Q: A phenylalanine sits in a loop near the end of the target, a bacterial DUF924 domain-containing protein. How does this nanobody meet it?

Target: MNNTIEAILTFWFGELDEHGYAAEERNKLWFQGGAATDAAIRTQFGAVHKQAQQGELDHWAGQPRGRLALIIVLDQFSRNIFRGSGAAFSGDSKALELCQEGLRLQHDLQLAPSEQVFFYLPLEHSENLADQKRCVELYTKLRDAAPPAYRKRAQSNLDYAVKHQEIIEQFGRFPHRNKALGRTSTEQEQRYLETATTFGQ

Starting nanobody, numbered sequentially: QVQLVESGGGLVQAGDSLRLSCAASGRTEYVAAMGWFRQAPGKERERVASISLLSGSTDYADSVKGRFTISRDNAKRTLYLQMNTLKPEDTAVYYCAAKDFFNDIYWGQGTQVTVSS

Co-folded model of the target and the binder:
């Protein structure tokens, strides 16, 4: 197996426990981020990210772990590398294709539960309602299969998938991306964004 | 899912300055606004200051304008409240708050600020 694939997965997940779950503190890496994390990803994986975007690593998708690594590079590392820019979303279309093909090939079923969360995440980032519904279905299965000790985490992931689906049902796109993507918000979207940025006082 | 931890409260004398900090953790990528609220004994909680993470716009209650400054360190996901020229009327438990793009509001546990004359 390619050392770069395993370096990406070890960086992202650390050591999985006996049930296939990453340690709880990985949530800081994944969702809390910060300048230090962004810099580490640019330094360690900036070149591999560029290769992934250019199609030079597409052969990784022949194996479940290689596909997952490529998804993470395109979906997650793009966000770390290009934080604040529309370029953060530039890998989403390709990551989605990798996810959907991987589902058809059942590559996700060869991965641990924490790995599956990120395998499916491109669906949550899609502005297509069918992809959103598929994401909710898959995270529901992860929640239902989770051992009791992990069920709160699995429920949290499902809750966020449902929240994303509700936005796409309402607007057909994510209004909070409009500024970064150079998209003009509709009046309804502007009211939604204003509500989100105030405390109603 | 978003966790907020305040620090920096304490007992000070009127005229002193104090700086509150609020560390945010968890799923912070969707946070759209942050703010400081306070609650004095027997009174309702009131907004002190807020900042939009989308635009950087700030807003202040009239009672603190010119004395308090809200700011944020984007890299650290830390919110600050610089409180200058403190008055006994500023005595309260101060709460950090965050609001996300899904309209959920998250609260810290609060930090006590006591201003004696």

A: That residue, F199, lies against the binder's A33, F37, S50, A97, K99 and I105. Nearby, the binder's Y30 and F102 rest on a target helix carrying Y160, K163, H164 and I167, while CDR1 also reaches target F31. All structures here are computed, and each change in binding is a model's estimate of the interface, not a measurement.

Q: What do Y30M in CDR1 and L54R in CDR2 do together?

A: The predicted effect is strongly negative. Y30 starts against target Y160 and H164, hydrogen-bonding to the latter, while L54 only grazes target K179 and T197. The variant cannot be placed reliably. Losing the ring or putting a positive charge near K179 could each be responsible.

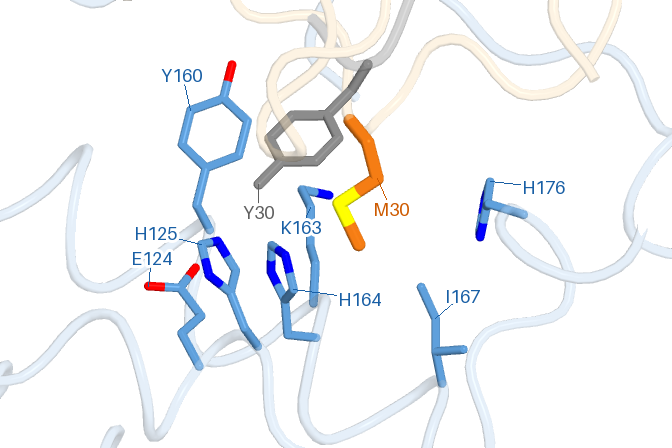
Y30M near target Y160 and H164, with the old side chain gray, the new one orange and target residues blue. In every panel, a dashed line is a polar contact in that particular model; the text goes by what most predictions agree on, which may be fewer bonds.

Q: And F102P with I105L, both in CDR3?

A: Their predicted effect is also strongly negative. F102 spans target Y160, K163, H164 and I167, and I105 touches F199. No dependable binding mode remains. Proline removes a broad ring and constrains the backbone, making it the likelier cause, though the edits are not separated.

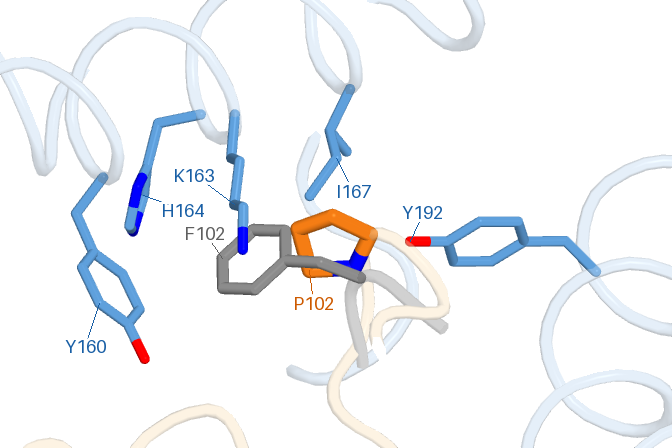
F102P beside target Y160, K163, H164 and I167.

Q: What about E29I in CDR1?

A: This has a positive predicted effect and becomes the current lead. E29 only leans on target F31, whereas I29 touches both F31 and Q32 and forms a backbone hydrogen bond with F31. Neighboring T28 gains hydrogen bonds to the backbone of both, although Y30 loses its bond to H164. A nonpolar, beta-branched residue probably suits the ring and helps the backbones pair.

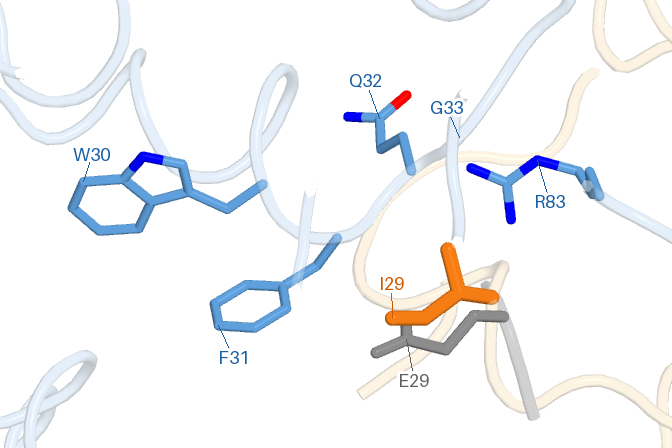
E29I beside target F31 and Q32.

Q: How does G35N in CDR1 fare?

A: The predicted effect is large and negative. G35 sits at the edge of contact with target F199, and with asparagine the model finds no convincing complex. Glycine may leave room that the target's ring needs.

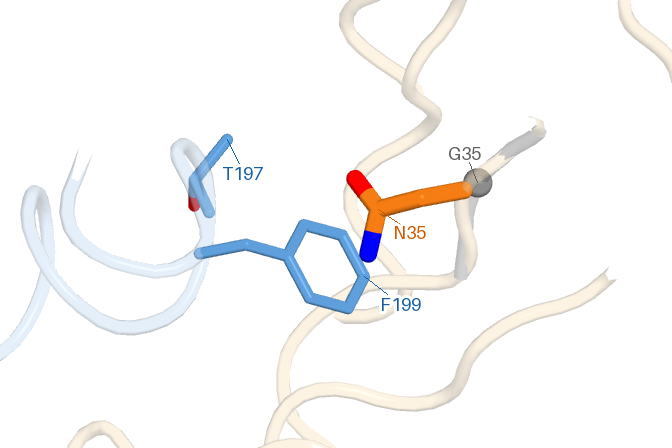
G35N laid onto the earlier design's pose, near target T197 and F199.

Q: What follows from S52N in CDR2 plus Y106S in CDR3?

A: The predicted effect is positive, and both edits join the current lead. S52 hardly reaches target T197, but the longer asparagine settles against it, as does L54. Y106 merely brushes target Y160 and K163, and serine keeps no stable contact. Closer fit around T197 is a plausible reason, but neither edit can take the credit alone.

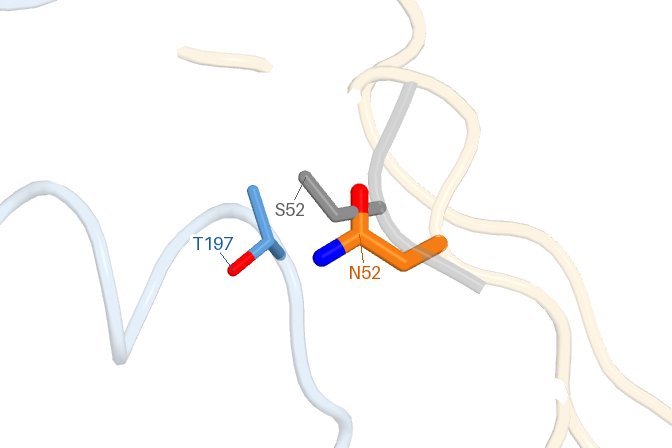
S52N next to target T197.

Q: And A32S in CDR1 with F102V?

A: Together they have a strongly negative predicted effect. A32 rests on target A196 and T197, while serine keeps only a faint touch on A196. V102 retains K163 and I167 and gains a backbone hydrogen bond to Y192, but lets go of Y160 and H164. The binder's A33 and L54 also leave T197. Valine seems too short to span the helix, though serine may share the blame.

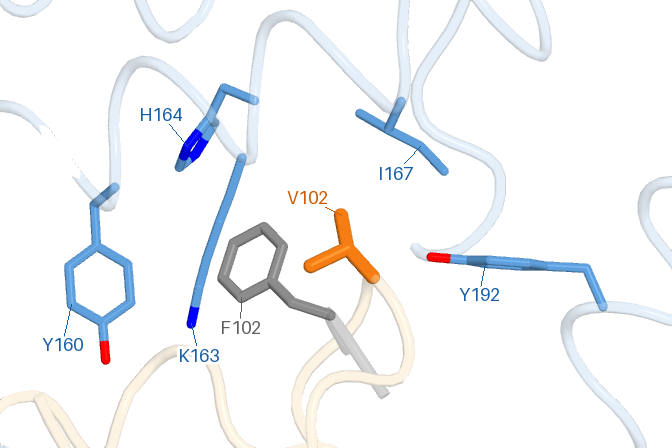
F102V among target Y160, K163, H164, I167 and Y192.

Q: What does A97Y in CDR3 do?

A: In the prediction, its effect is sharply negative. A97 lies directly against target F199, and the tyrosine variant has no trustworthy pose. The larger side chain probably occupies the space F199 needs.

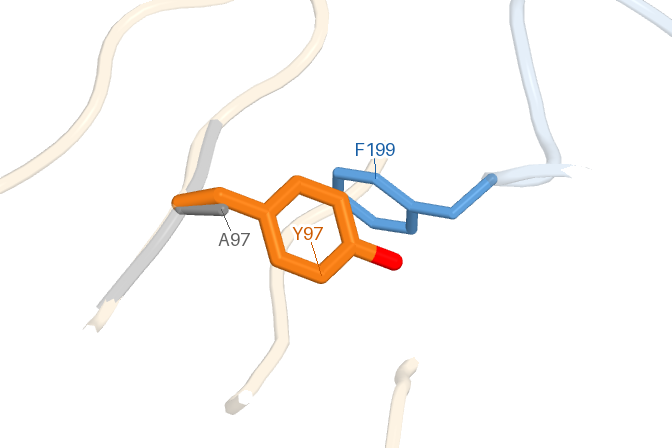
A97Y laid onto the earlier design's pose, beside target F199.

Q: How about G26T in CDR1 with F102H?

A: Again the predicted effect is heavily negative. G26 skims target F31 and Q32, F102 covers the helix, and the variant's placement is too uncertain to read contacts. Histidine may be too polar a replacement, or threonine may restrict a backbone that needs glycine's freedom.

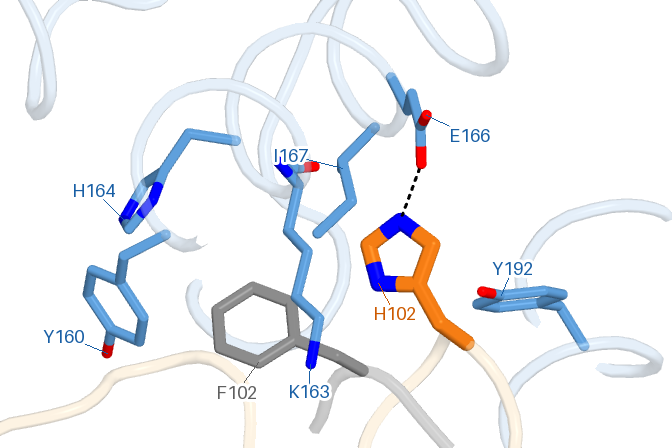
F102H near target Y160, K163, H164 and I167.

Q: What happens with N103L in CDR3?

A: The predicted effect is positive, so it enters the current lead. N103 scarcely meets target T195, while leucine nestles against Y192, T195 and A196. Their ring and methyl groups offer a nonpolar patch that likely suits leucine better than an amide.

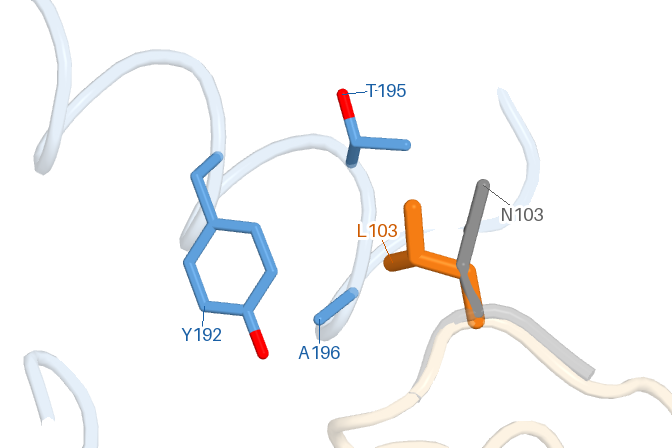
N103L beside target Y192, T195 and A196.

Q: And A32Y combined with K99I in CDR3?

A: This pair has a negative predicted effect. Y32 keeps target A196 and adds H176 and L193. I99 still touches A196 and F199 but cannot make lysine's hydrogen bonds to the backbone of T195 and T198. The binder's A33, N52 and L54 all lose contact with T197. The missing bonds, tyrosine's bulk or both may outweigh the added surface.

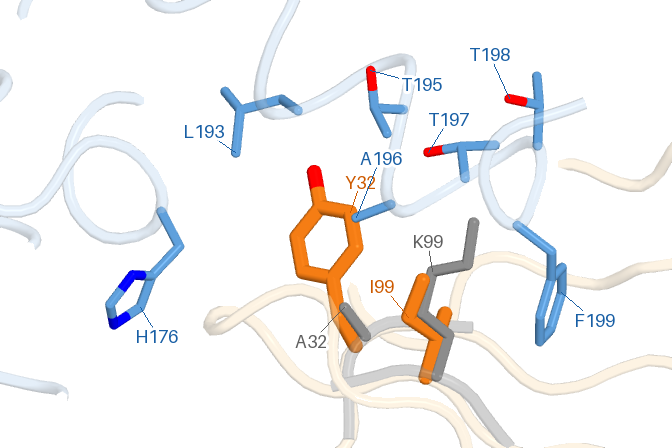
K99I and A32Y near target H176, L193 and the stretch from T195 to F199.

Q: What about L103Y?

A: The model predicts a large negative effect. Tyrosine keeps target Y192 and hydrogen-bonds to Q170, but gives up leucine's contacts with T195 and A196. The pose shifts, separating T28's backbone from F31, A32 from A196, and L54 from T197. The ring appears too large to fit without moving the binder.

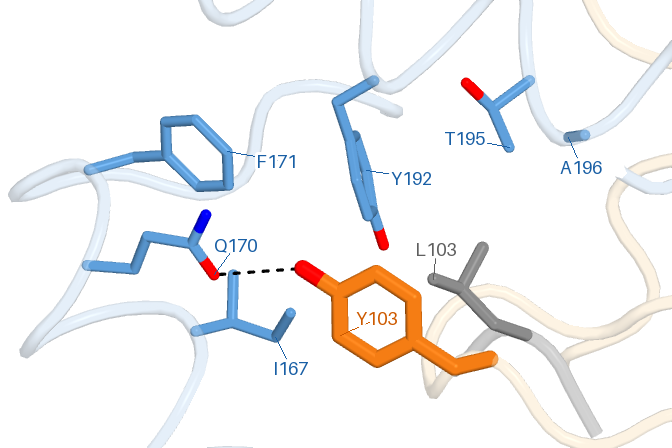
L103Y near target Q170, Y192, T195 and A196.

Q: How does G35Y fare?

A: Its predicted effect is strongly negative. Where glycine hardly meets the target, tyrosine presses on T198 and F199 and hydrogen-bonds to the backbone of T197 and T198. F199 gains the binder's I105 and W107 but loses A33 and S50, and N52 loses a hydrogen bond to T197. Taken with G35N, this suggests that a side chain here crowds F199 out of its seat.

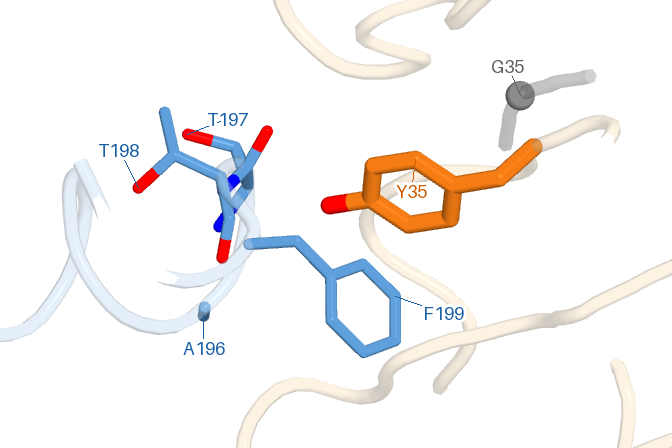
G35Y beside target T197, T198 and F199.

Q: And Y30F?

A: The predicted effect is neutral, and the current lead keeps tyrosine. Either ring lies against target Y160 and H164. The hydroxyl seems dispensable, consistent with Y30 having already lost its hydrogen bond to H164.

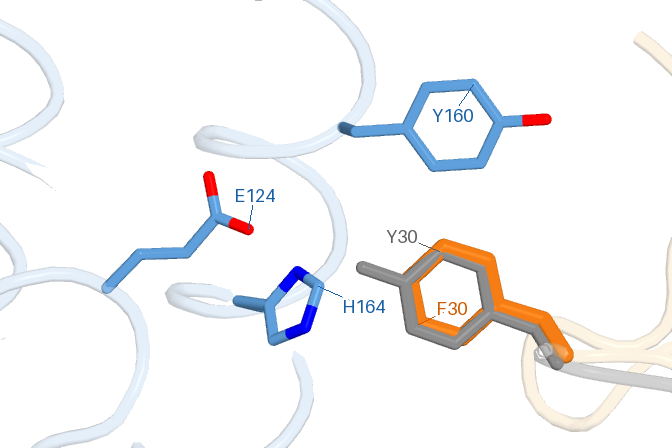
Y30F beside target Y160 and H164.

Q: What does S55Y in CDR2 do?

A: It has little predicted effect either way and is not kept. Tyrosine lies along target K179, which serine only brushes, and framework R47 picks up target Q201. The contacts do not explain why this brings no gain.

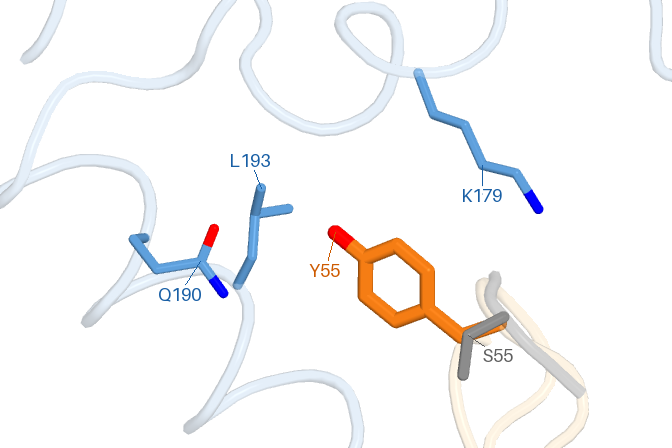
S55Y near target K179.

Q: And D104N in CDR3?

A: Here the predicted effect is about neutral, so aspartate stays. D104 forms a salt bridge with target K163, which asparagine only grazes, while A32 gains contact with T197. Water may compete for the charges, leaving the bridge worth little.

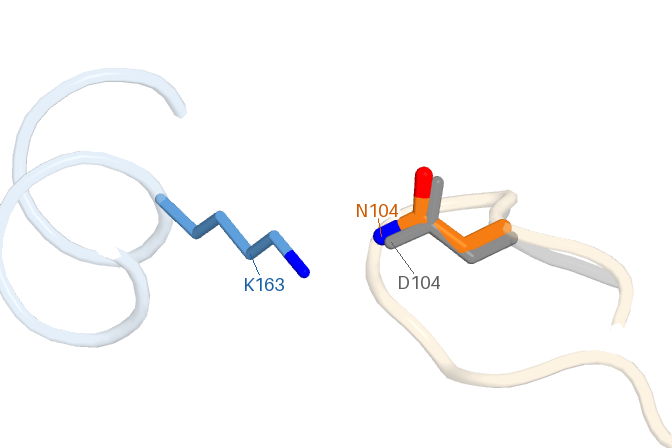
D104N beside target K163.

Q: Which design is best overall?

A: The current lead, carrying E29I, S52N, N103L and Y106S. Its interface is confidently modelled, and the predicted effect relative to the start is strongly positive.

Final nanobody: QVQLVESGGGLVQAGDSLRLSCAASGRTIYVAAMGWFRQAPGKERERVASINLLSGSTDYADSVKGRFTISRDNAKRTLYLQMNTLKPEDTAVYYCAAKDFFLDISWGQGTQVTVSS

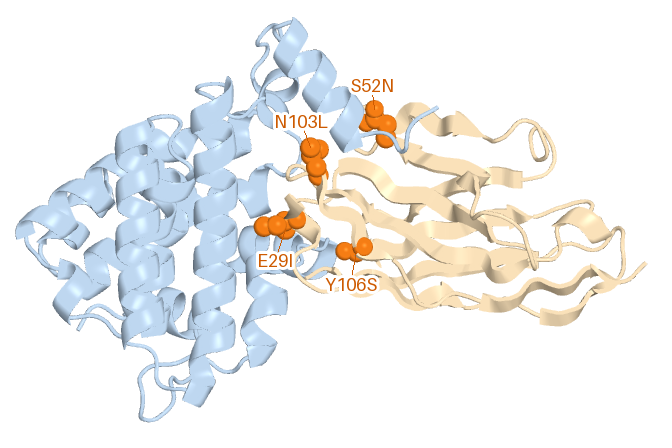
The final complex, with the target pale blue, the binder pale orange and side chains that differ from the start as orange spheres.

Q: What does this target want from a binder?

A: The predictions favor room for target F199, with binder G35 and A97 kept small and A33, F37 and S50 lining the hollow. Around it, the favored design has K99 hydrogen-bonding to the target backbone, a small A32 against A196, and N52 and L54 against T197.

On the target helix bearing Y160 and H164, the predictions favor aromatic rings: tyrosine or phenylalanine at binder position 30 and probably phenylalanine at 102, although that position is never changed alone. They also favor aliphatic side chains at 29, against target F31, and at 103, against Y192, T195 and A196. The charge at 104 looks optional, as does a ring at 55. The main thing to avoid is extra bulk at 35, 97 or 103, where even new hydrogen bonds can come at the cost of the surrounding fit.